# Fitting a minibinder to a nuclear transport factor 2 family protein

How does a small helical protein grip a surface that mixes greasy side chains with exposed backbone and polar amides? That is the problem posed by our target, a nuclear transport factor 2 family protein from a Chloroflexota bacterium. Covering its nonpolar patches releases water, but burying its polar groups is costly unless they find hydrogen-bond partners.

Here is the target: MALDAADKMEILELAARYNHAIDFGDGEAWAGTFTEDGVFNGGPQPVSGHVALAQFVAGFGQQMAGARHWTNNHIVDGDGDQATHSCYLNLVQTKDGGNSIITGVYNDKLAKVNGQWRFTERNVTPDARD

And here is our 70-residue starting minibinder: SIEDKTFEDLSPEMWVSLHFGTFVARNPDEFREILLENLSEEDADIIVFLLKRYAERRGLTLSEYLRRRR

Predicted structure:
């Protein structure tokens, strides 16, 4: 069955909850946007598992205090309990007048588990900078 | 010994700095400067070594690896 409007809205809400959680230091909520074995990919090694994901948020808060994830241009596709999602990322340092730190693209896979959408995989690819 | 280190040996703070540095840095010197903002020289040297080895195993210098993200 193709995704209905409610599924798409839930996935957009999930992406927003991900952003709020990491931006404001809620490691448990951030890890909870992923499935139990879900993977965050953005470097040479993935971050996977709820403990590792929650610890990543603590490290992010220490190094990236004041940063916020602005995301837009969402595309959600899928069928049944499986979905893909892409969006643009502008990671902004809100200190000192709001400078963009990173721009990039998310390419994600999701599953519906126990009636709730969760990321199985989030792949973030930074844009080139000169 | 630094040669015996793996990515699994990294603390959460080192892991975040590795992740952020590979996204932002334009070259190896800038990469190391970013690491030193939050890490000791010893920990920064471990991360540089690991990423350089990772890149070399894929046929790239560290500079070439960082440039691919640009």
């Amino acid at each position: 069955m193709a995704l209905d409007a409610a599924d798409k809205m839930e996935i957009l809400e999930l992406a927003a909850r991900y952003n709020h959680a990491i931006d404001f230091g809620d490691g448990e909520a951030w890890a909870g946007t992923f499935t139990e074995d879900g993977v965050f990919n953005g470097g040479p090694q993935p971050v996977s598992g709820h403990v590792a994901l929650a610890q990543f948020v603590a490290g992010f808060g220490q190094q990236m205090a004041g940063a916020r994830h602005w995301t837009n241009n969402h595309i959600v596709d899928g069928d049944g309990d499986q979905a893909t999602h892409s969006c643009y990322l502008n990671l902004v340092q809100t200190k000192d007048g709001g400078n963009s730190i990173i721009t990039g693209v998310y390419n994600d896979k999701l599953a519906k588990v126990n009636g709730q959408w969760r990321f199985t995989e989030r792949n973030v690819t930074p844009d080139a900078r000169d | 010994s630094i040669e015996d280190k793996t990515f699994e040996d990294l603390s959460p703070e080192m892991w975040v700095s590795l992740h952020f540095g590979t996204f932002v840095a334009r070259n190896p010197d800038e990469f190391r400067e970013i690491l030193l903002e939050n890490l000791s020289e010893e920990d920064a040297d471990i991360i540089v070594f690991l990423l350089k080895r990772y890149a070399e195993r894929r046929g790239l210098t560290l500079s070439e690896y960082l440039r691919r993200r640009r």

All the structures and outcomes that follow are computed predictions, and none has been checked by experiment.

The site has a helical side, with target Phe56, Gly59, Gln63 and Met64, and a strand surface, with Phe40, Ile101, Ile102 and Pro126. Target loops add Gly42 through Val47, and Arg129. The binder lays its first helix across this surface. At each step, we edit the best design so far and compare the variant with it.

## Step 1

Now, when it comes to Phe7→Leu + Val16→Asp + Phe20→Tyr + Asn38→Asp, predicted binding gets worse. Binder Val16 starts against target Phe56 and Gly59, where a carboxylate would probably be costly to bury. That is an inference, since the variant has no reliable bound structure.

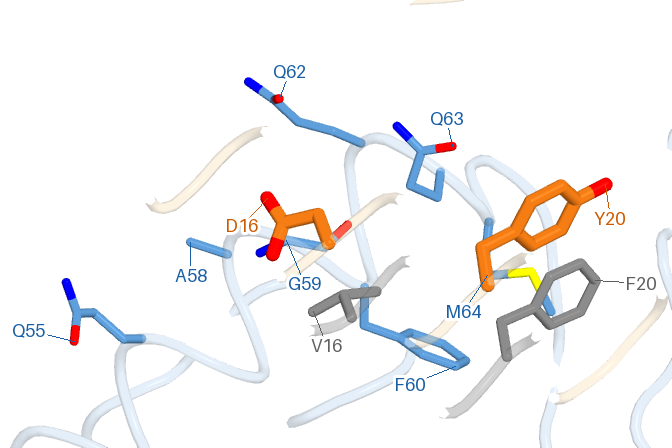
Val16→Asp and Phe20→Tyr near target Gly59, Gln63 and Met64, with old side chains gray, new ones orange and target residues blue. Dashes in these pictures mark polar contacts in a single prediction; the description keeps to bonds found in a majority of the models.

## Step 2

The Glu13→Gln + Trp15→Phe + Leu18→Arg + Arg70→Leu variant is predicted to bind less strongly. Binder Leu18 normally rests on target Pro44, and binder Arg70 hydrogen-bonds to the backbone of target Arg129. The new placement is uncertain, but we may be putting charge on a nonpolar ring while removing a useful donor.

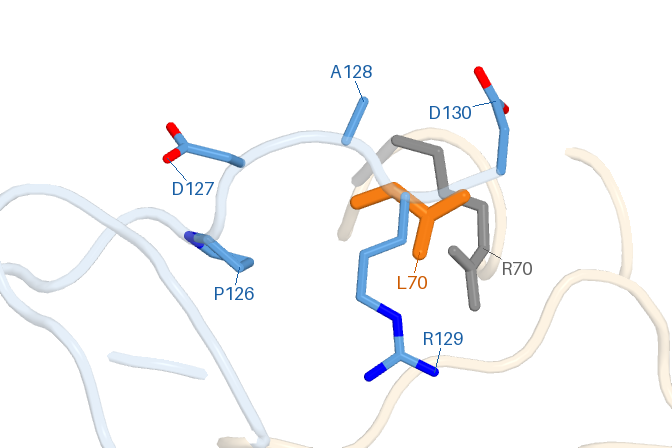
Arg70→Leu, overlaid on the earlier pose, beside target Ala128 and Arg129.

## Step 3

Phe20→Tyr + Asn38→Tyr + Leu51→Phe + Arg69→Tyr appears to impair modelled binding. Binder Phe20 lies among target Met64, Ile101 and Ile102, which offer a hydroxyl little. Tyrosine here has now featured in two weaker variants, though never alone, and neither gives a trustworthy structure.

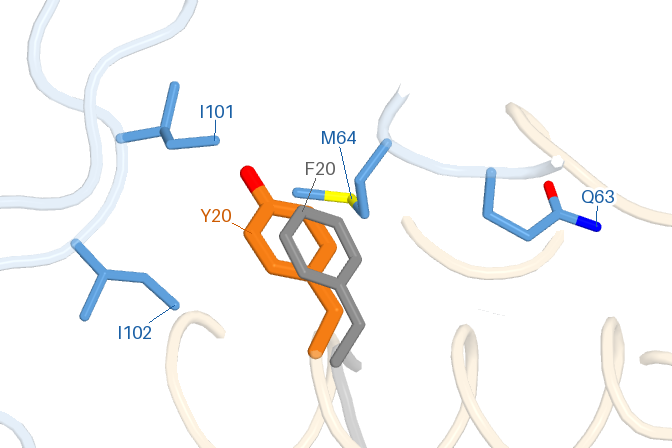
Phe20→Tyr beside target Met64, Ile101 and Ile102.

## Step 4

As a variant of the best design so far, Pro12→His + Val24→Leu + Glu30→Tyr + Tyr65→Gln is a weaker predicted binder. Binder Pro12 meets target Gln55, and binder Val24 meets target Ile102, while the other edited positions only graze the target. With no dependable new geometry, the cause stays open.

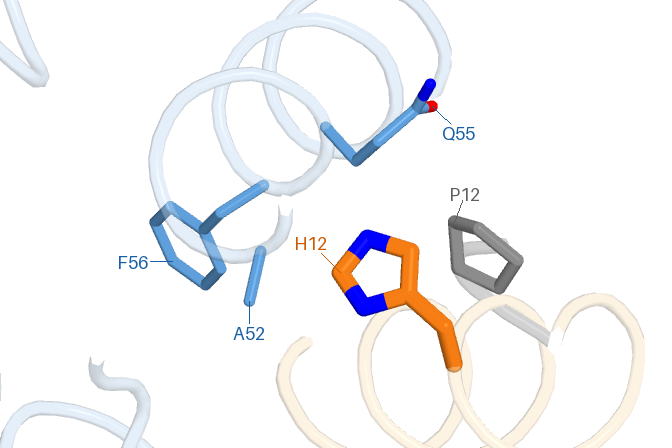
Pro12→His near target Ala52, Gln55 and Phe56.

## Step 5

The Phe7→Ala + Ser17→Arg + His19→Gly + Arg70→Met variant is expected to lose affinity. We cannot place it reliably, but glycine removes the ring that binder His19 sets against target Phe40, Gly42 and Phe56, and tends to loosen helices. The serine that hydrogen-bonds to target Gln63 goes too.

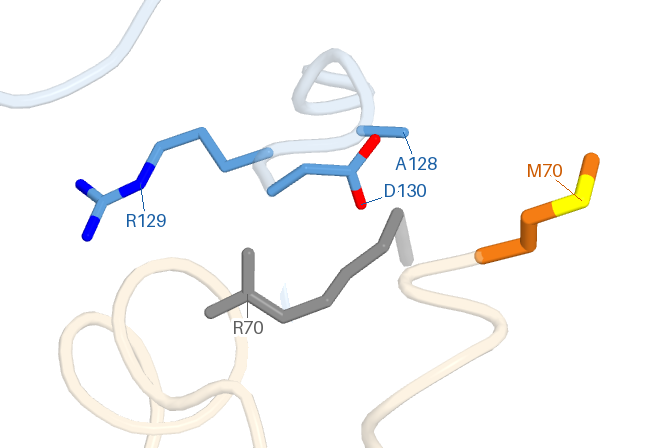
Arg70→Met, overlaid on the earlier pose, near target Ala128, Arg129 and Asp130.

## Step 6

Under Phe20→Asn + Val24→Ala + Arg26→Lys + Asn38→Gln, interaction with the target is predicted to be disfavoured. Binder Phe20 and Val24 cover the greasy patch around target Ile102. An amide and a methyl group would plausibly cover it less well, although no clear binding mode emerges.

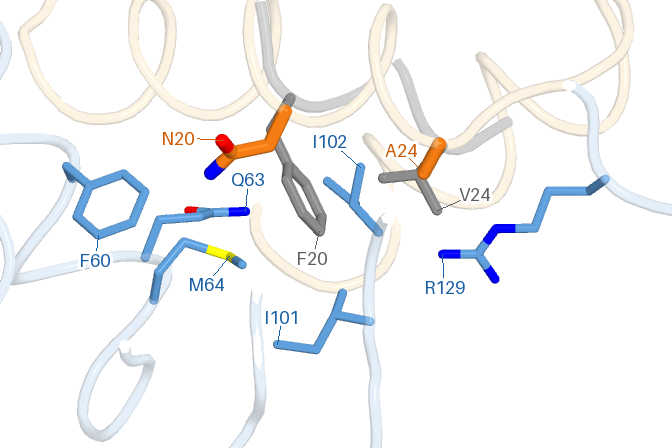
Phe20→Asn and Val24→Ala near target Met64, Ile101 and Ile102.

## Step 7

When it comes to Phe7→Trp + Val16→Arg + Phe23→Tyr + Ile34→Val, predicted binding stays about where it was. Binder Trp7 keeps the contact with target Pro44 and Gln45. Arg16 still lies against target Phe56 and Gly59 and adds a hydrogen bond to the Gln55 backbone, while binder Tyr23 bonds to the backbone of target Gly42.

Elsewhere, binder Arg67 forms a salt bridge with target Asp130, but binder Phe20 and Val24 lose target Ile102. Perhaps the polar gains and packing losses cancel. We keep the starting design.

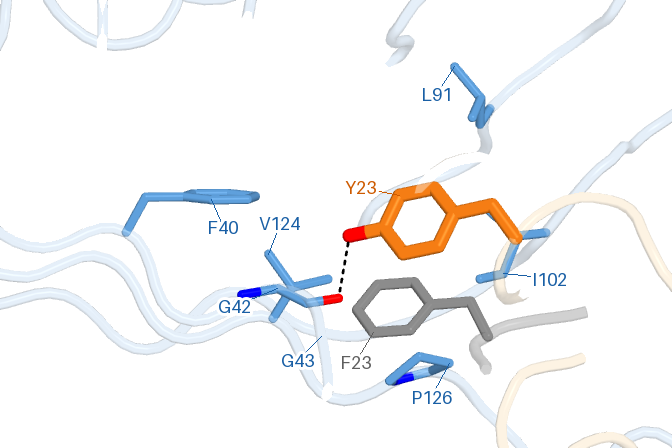
Phe23→Tyr among target Gly42, Leu91, Ile102 and Pro126.

## Step 8

The Phe20→Ile + Phe23→Met variant is predicted to bind more strongly. Both edits replace rings on the first helix with nonaromatic, hydrophobic side chains. Binder Ile20 keeps target Met64 and trades Ile101 and Ile102 for Gln63. Binder Met23 retains the contacts with target Gly42, Ile102, Val124 and Pro126.

Nearby, binder His19 gains a hydrogen bond to the backbone of target Gln45 and loses Phe40. Slimmer side chains may let the helix settle better, though we cannot divide the credit. We carry both edits forward.

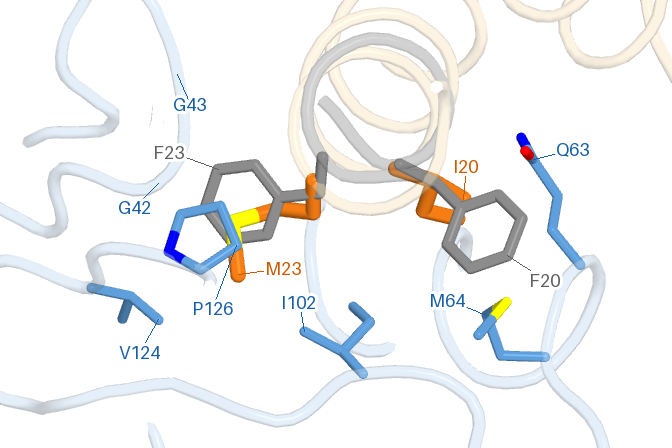
Phe20→Ile and Phe23→Met with target Gln63, Met64, Ile102 and Pro126.

## Step 9

Phe7→Val + Thr22→Arg appears to impair predicted binding severely. Valine has less reach than binder Phe7, which covers target Pro44 and Gln45. Binder Thr22 only brushes that loop, so arginine might crowd it. The modelled complex is too uncertain to separate these ideas.

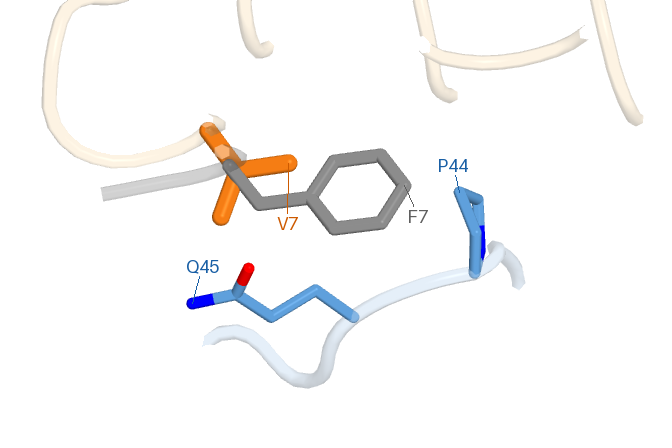
Phe7→Val beside target Pro44 and Gln45.

## Step 10

Against the best design so far, Val16→Ile + Leu18→Ser + Thr22→Ala + Tyr65→Thr is a far weaker predicted binder. Binder Leu18 rests on target Pro44, with binder Thr22 and Tyr65 at the fringe of that loop. Shrinking them together may uncover it, though the variant finds no convincing position.

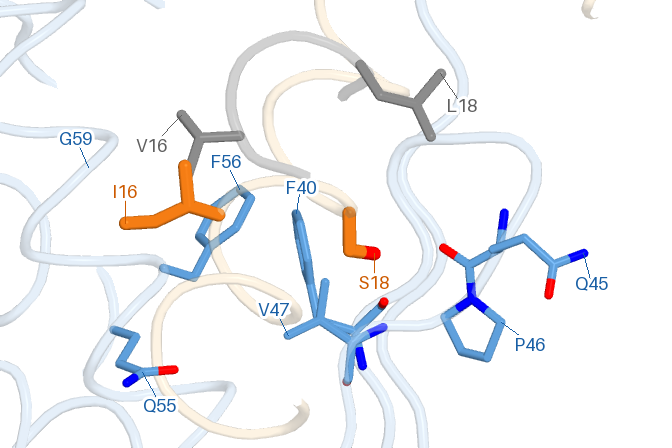
Val16→Ile and Leu18→Ser, overlaid on the earlier pose, near target Gln45, Phe56 and Gly59.

## Step 11

The Phe7→His + Leu18→Trp variant is expected to lose a great deal of affinity. Both original residues touch target Pro44. One replacement is more polar and the other much bulkier, so either could spoil that fit, but we have no firm structure to check.

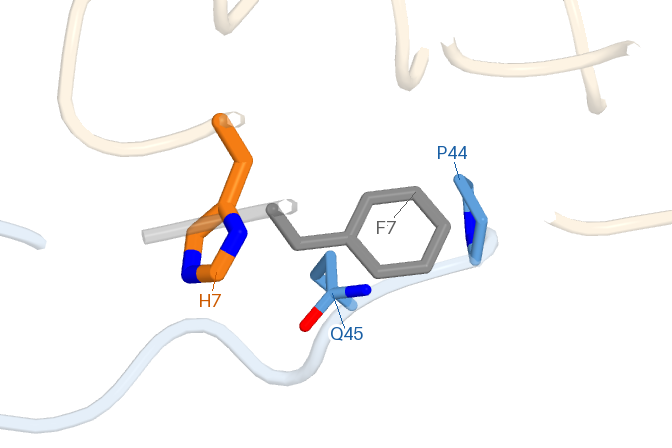
Phe7→His next to target Pro44 and Gln45.

## Step 12

Under Val16→Gln + Ser17→Tyr + His19→Gln + Tyr54→Ile, the modelled interaction is strongly disfavoured. Binder Val16 and His19 both contact target Phe56, and flexible amides may suit that ring poorly. Tyrosine is also unlikely to copy serine's short hydrogen bond to target Gln63. The new contacts remain unresolved.

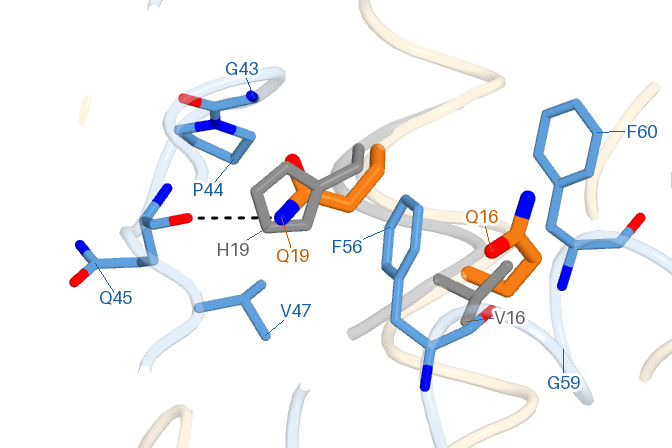
His19→Gln and Val16→Gln near target Gln45, Val47, Phe56 and Gly59.

## Step 13

Now, with Pro12→Thr + Glu13→Tyr + Asn38→Gly + Arg69→Ile, predicted binding gets worse. Binder Thr12 keeps target Gln55, and Tyr13 reaches target Gly59 and Gln62. But target Gln63 loses its hydrogen bond with binder position 13 and its packing with Val16, and hardly meets Gly38. Binder Ile69 also drops the bond to target Gly42. The added packing apparently fails to repay these losses.

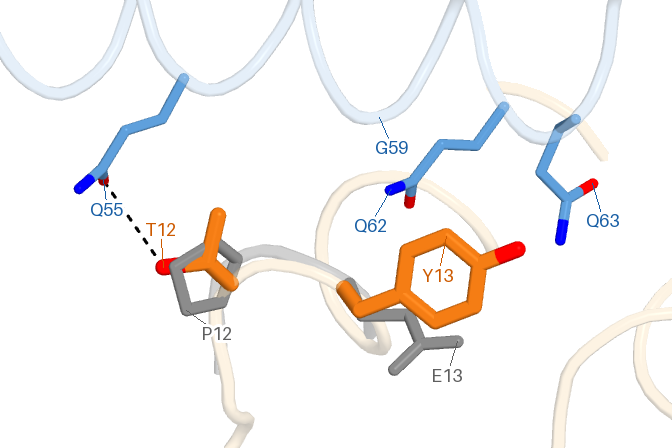
Glu13→Tyr and Pro12→Thr near target Gln55, Gly59, Gln62 and Gln63.

## Step 14

The Met23→Val + Val24→Ser + Tyr65→Ser + Arg69→Ile variant is predicted to bind far less strongly. Binder Met23 and Val24 both lie on target Ile102. Shortening one and making the other polar probably weakens that hydrophobic cover, although the variant cannot be positioned with confidence.

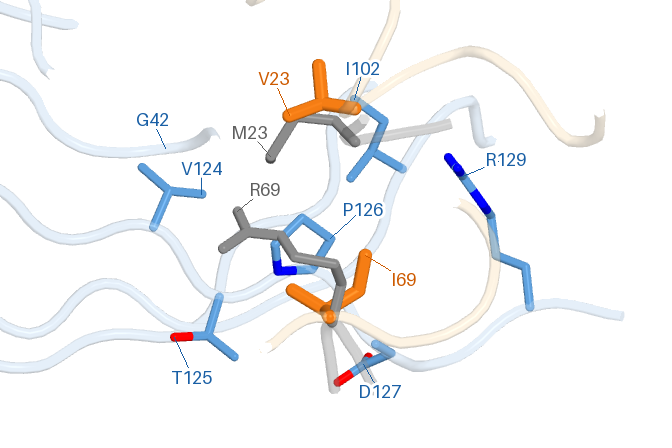
Met23→Val and Arg69→Ile near target Gly42, Ile102, Val124 and Pro126.

## Step 15

Val16→Ile + Met23→Ala appears to impair computed binding. Binder Ile16 keeps valine's partners and adds target Phe60, while Ala23 retains target Ile102 and Pro126 but falls short of Gly42 and Val124. Hydrogen bonds from binder His19 to target Gln45, and from the binder Val24 backbone to target Arg129, also disappear. The small alanine is a plausible cause, but isoleucine could be nudging the helix too.

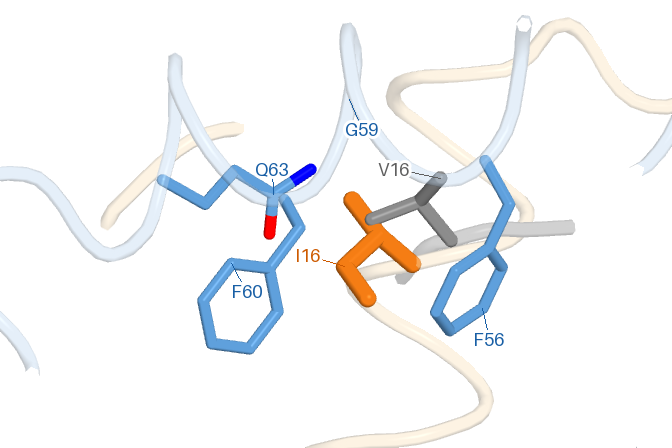
Val16→Ile with target Phe56, Gly59, Phe60 and Gln63.

## Step 16

As a variant of the best design so far, Ser17→Thr + His19→Tyr + Ile20→Met + Arg69→Trp is a much weaker predicted binder. Binder His19 fits between target Gly42, Val47 and Phe56 while bonding to the Gln45 backbone. Tyrosine may be too long for that space, but no credible complex confirms it.

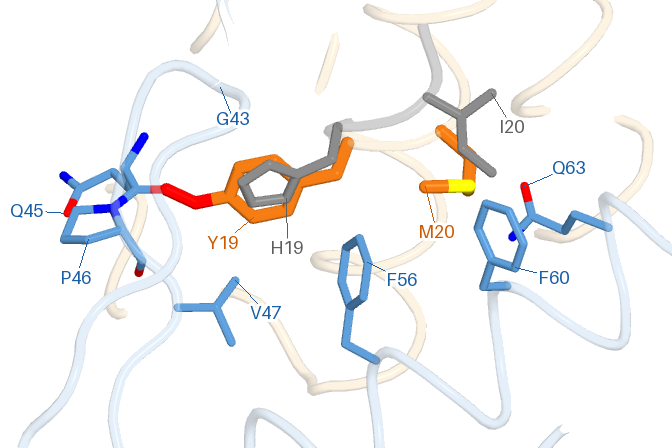
His19→Tyr and Ile20→Met near target Gln45, Val47, Phe56 and Phe60.

## Step 17

The Ser17→Gln + Val24→Trp variant is expected to lose affinity sharply. Both edits enlarge small binder residues already touching the target, Ser17 at target Gln63 and Val24 at target Ile102. The bulk may hold the helix away, though where it ends up is unclear.

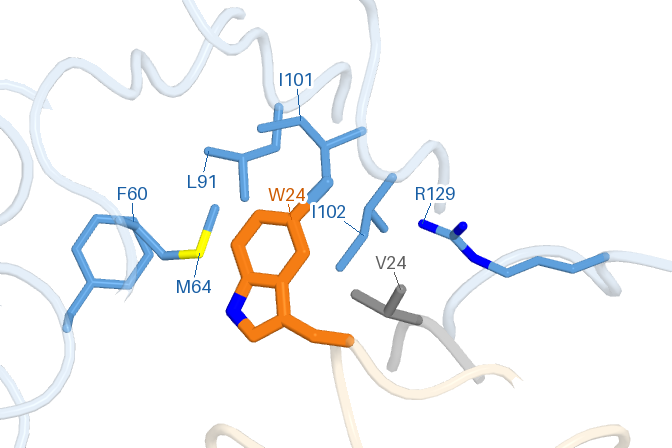
Val24→Trp near target Met64, Ile101, Ile102 and Arg129.

## Step 18

Under Trp15→Ile + Val24→Ile + Leu51→Val + Arg69→Glu, interaction with the target is predicted to be strongly favoured. Binder Ile24 now meets target Met64 and Ile101 in place of Ile102, keeping its backbone hydrogen bond to target Arg129. An extra methylene plausibly suits this greasy patch. Binder Ile15 holds target Gln45 with less bulk, and binder His19 regains target Phe40.

There are losses too. Binder Val51 only skims target Pro44, Glu69 has no steady partner on the target, and Met23 gives up target Gly42 and Val124. The contacts do not fully explain so large a gain, and no edit is isolated. We carry all four forward.

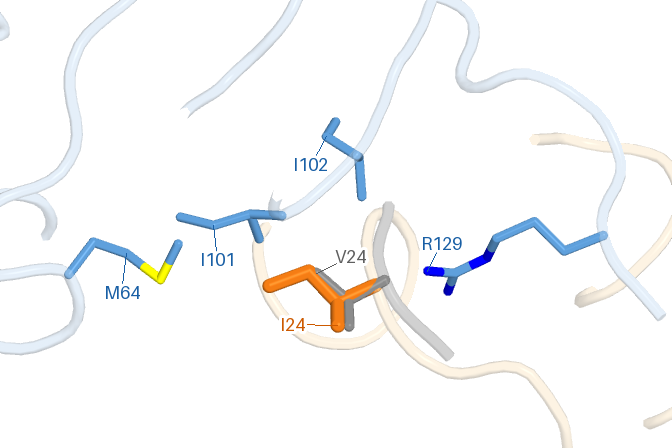
Val24→Ile among target Met64, Ile101, Ile102 and Arg129.

## Step 19

When it comes to Pro12→Ser + Ser17→His + Thr22→Ile + Arg70→Ile, predicted binding gets far worse. The binder shifts, and although its Ile22 picks up target Pro44 and Arg129, its hold on the target helix changes. Binder His17 lacks serine's bond to target Gln63, Val16 leaves target Gly59 and Gln63, and Ile20 trades target Phe60 for Phe56. Binder Ile70 also loses target Pro126. The new seating seems a poor exchange.

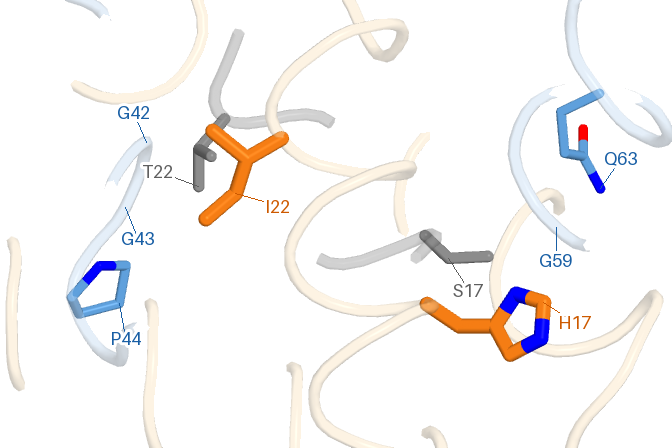
Thr22→Ile and Ser17→His near target Pro44, Gly59 and Gln63.

## What this target wants

The best design overall comes from step 18, and is predicted to bind far better than the start, with a confidently modelled interface. It carries Trp15→Ile + Phe20→Ile + Phe23→Met + Val24→Ile + Leu51→Val + Arg69→Glu.

Here is its sequence: SIEDKTFEDLSPEMIVSLHIGTMIARNPDEFREILLENLSEEDADIIVFLVKRYAERRGLTLSEYLRRER

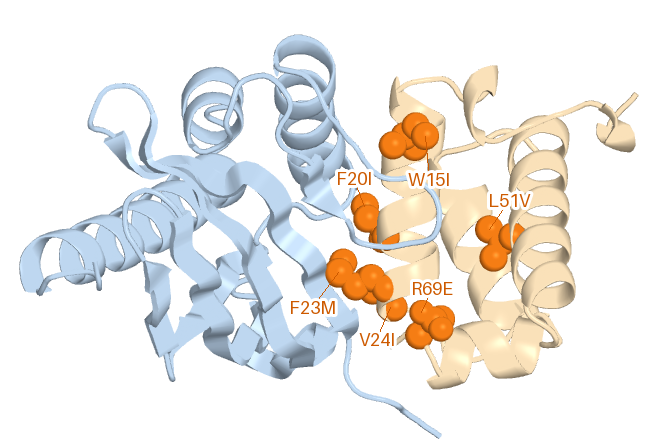
The final complex, with the target pale blue, the binder pale orange and side chains that differ from the start as orange spheres.

The predictions favour a first helix with medium-sized hydrophobic side chains. Binder Ile20 meets target Phe60, Gln63 and Met64, Met23 covers target Ile102 and Pro126, and Ile24 lies on target Met64 and Ile101. Alongside them, the best design keeps compact Val16 over target Gly59, His19 against target Phe40 and Phe56, and small, polar Ser17 bonded to target Gln63. Around target Pro44 and Gln45, it keeps nonpolar cover from binder Phe7, Ile15, Leu18 and Tyr54.

Because the edits come in groups, the warnings are tentative. The predictions lean against polar or very small replacements at binder positions 20 and 24, shortening Met23, enlarging Ser17, replacing Leu18 or His19, and putting tryptophan at 24. Extra hydrogen bonds bring no evident gain when packing is lost with them. What the predictions favour is close hydrophobic fit, with the contacts to target Gln63 preserved.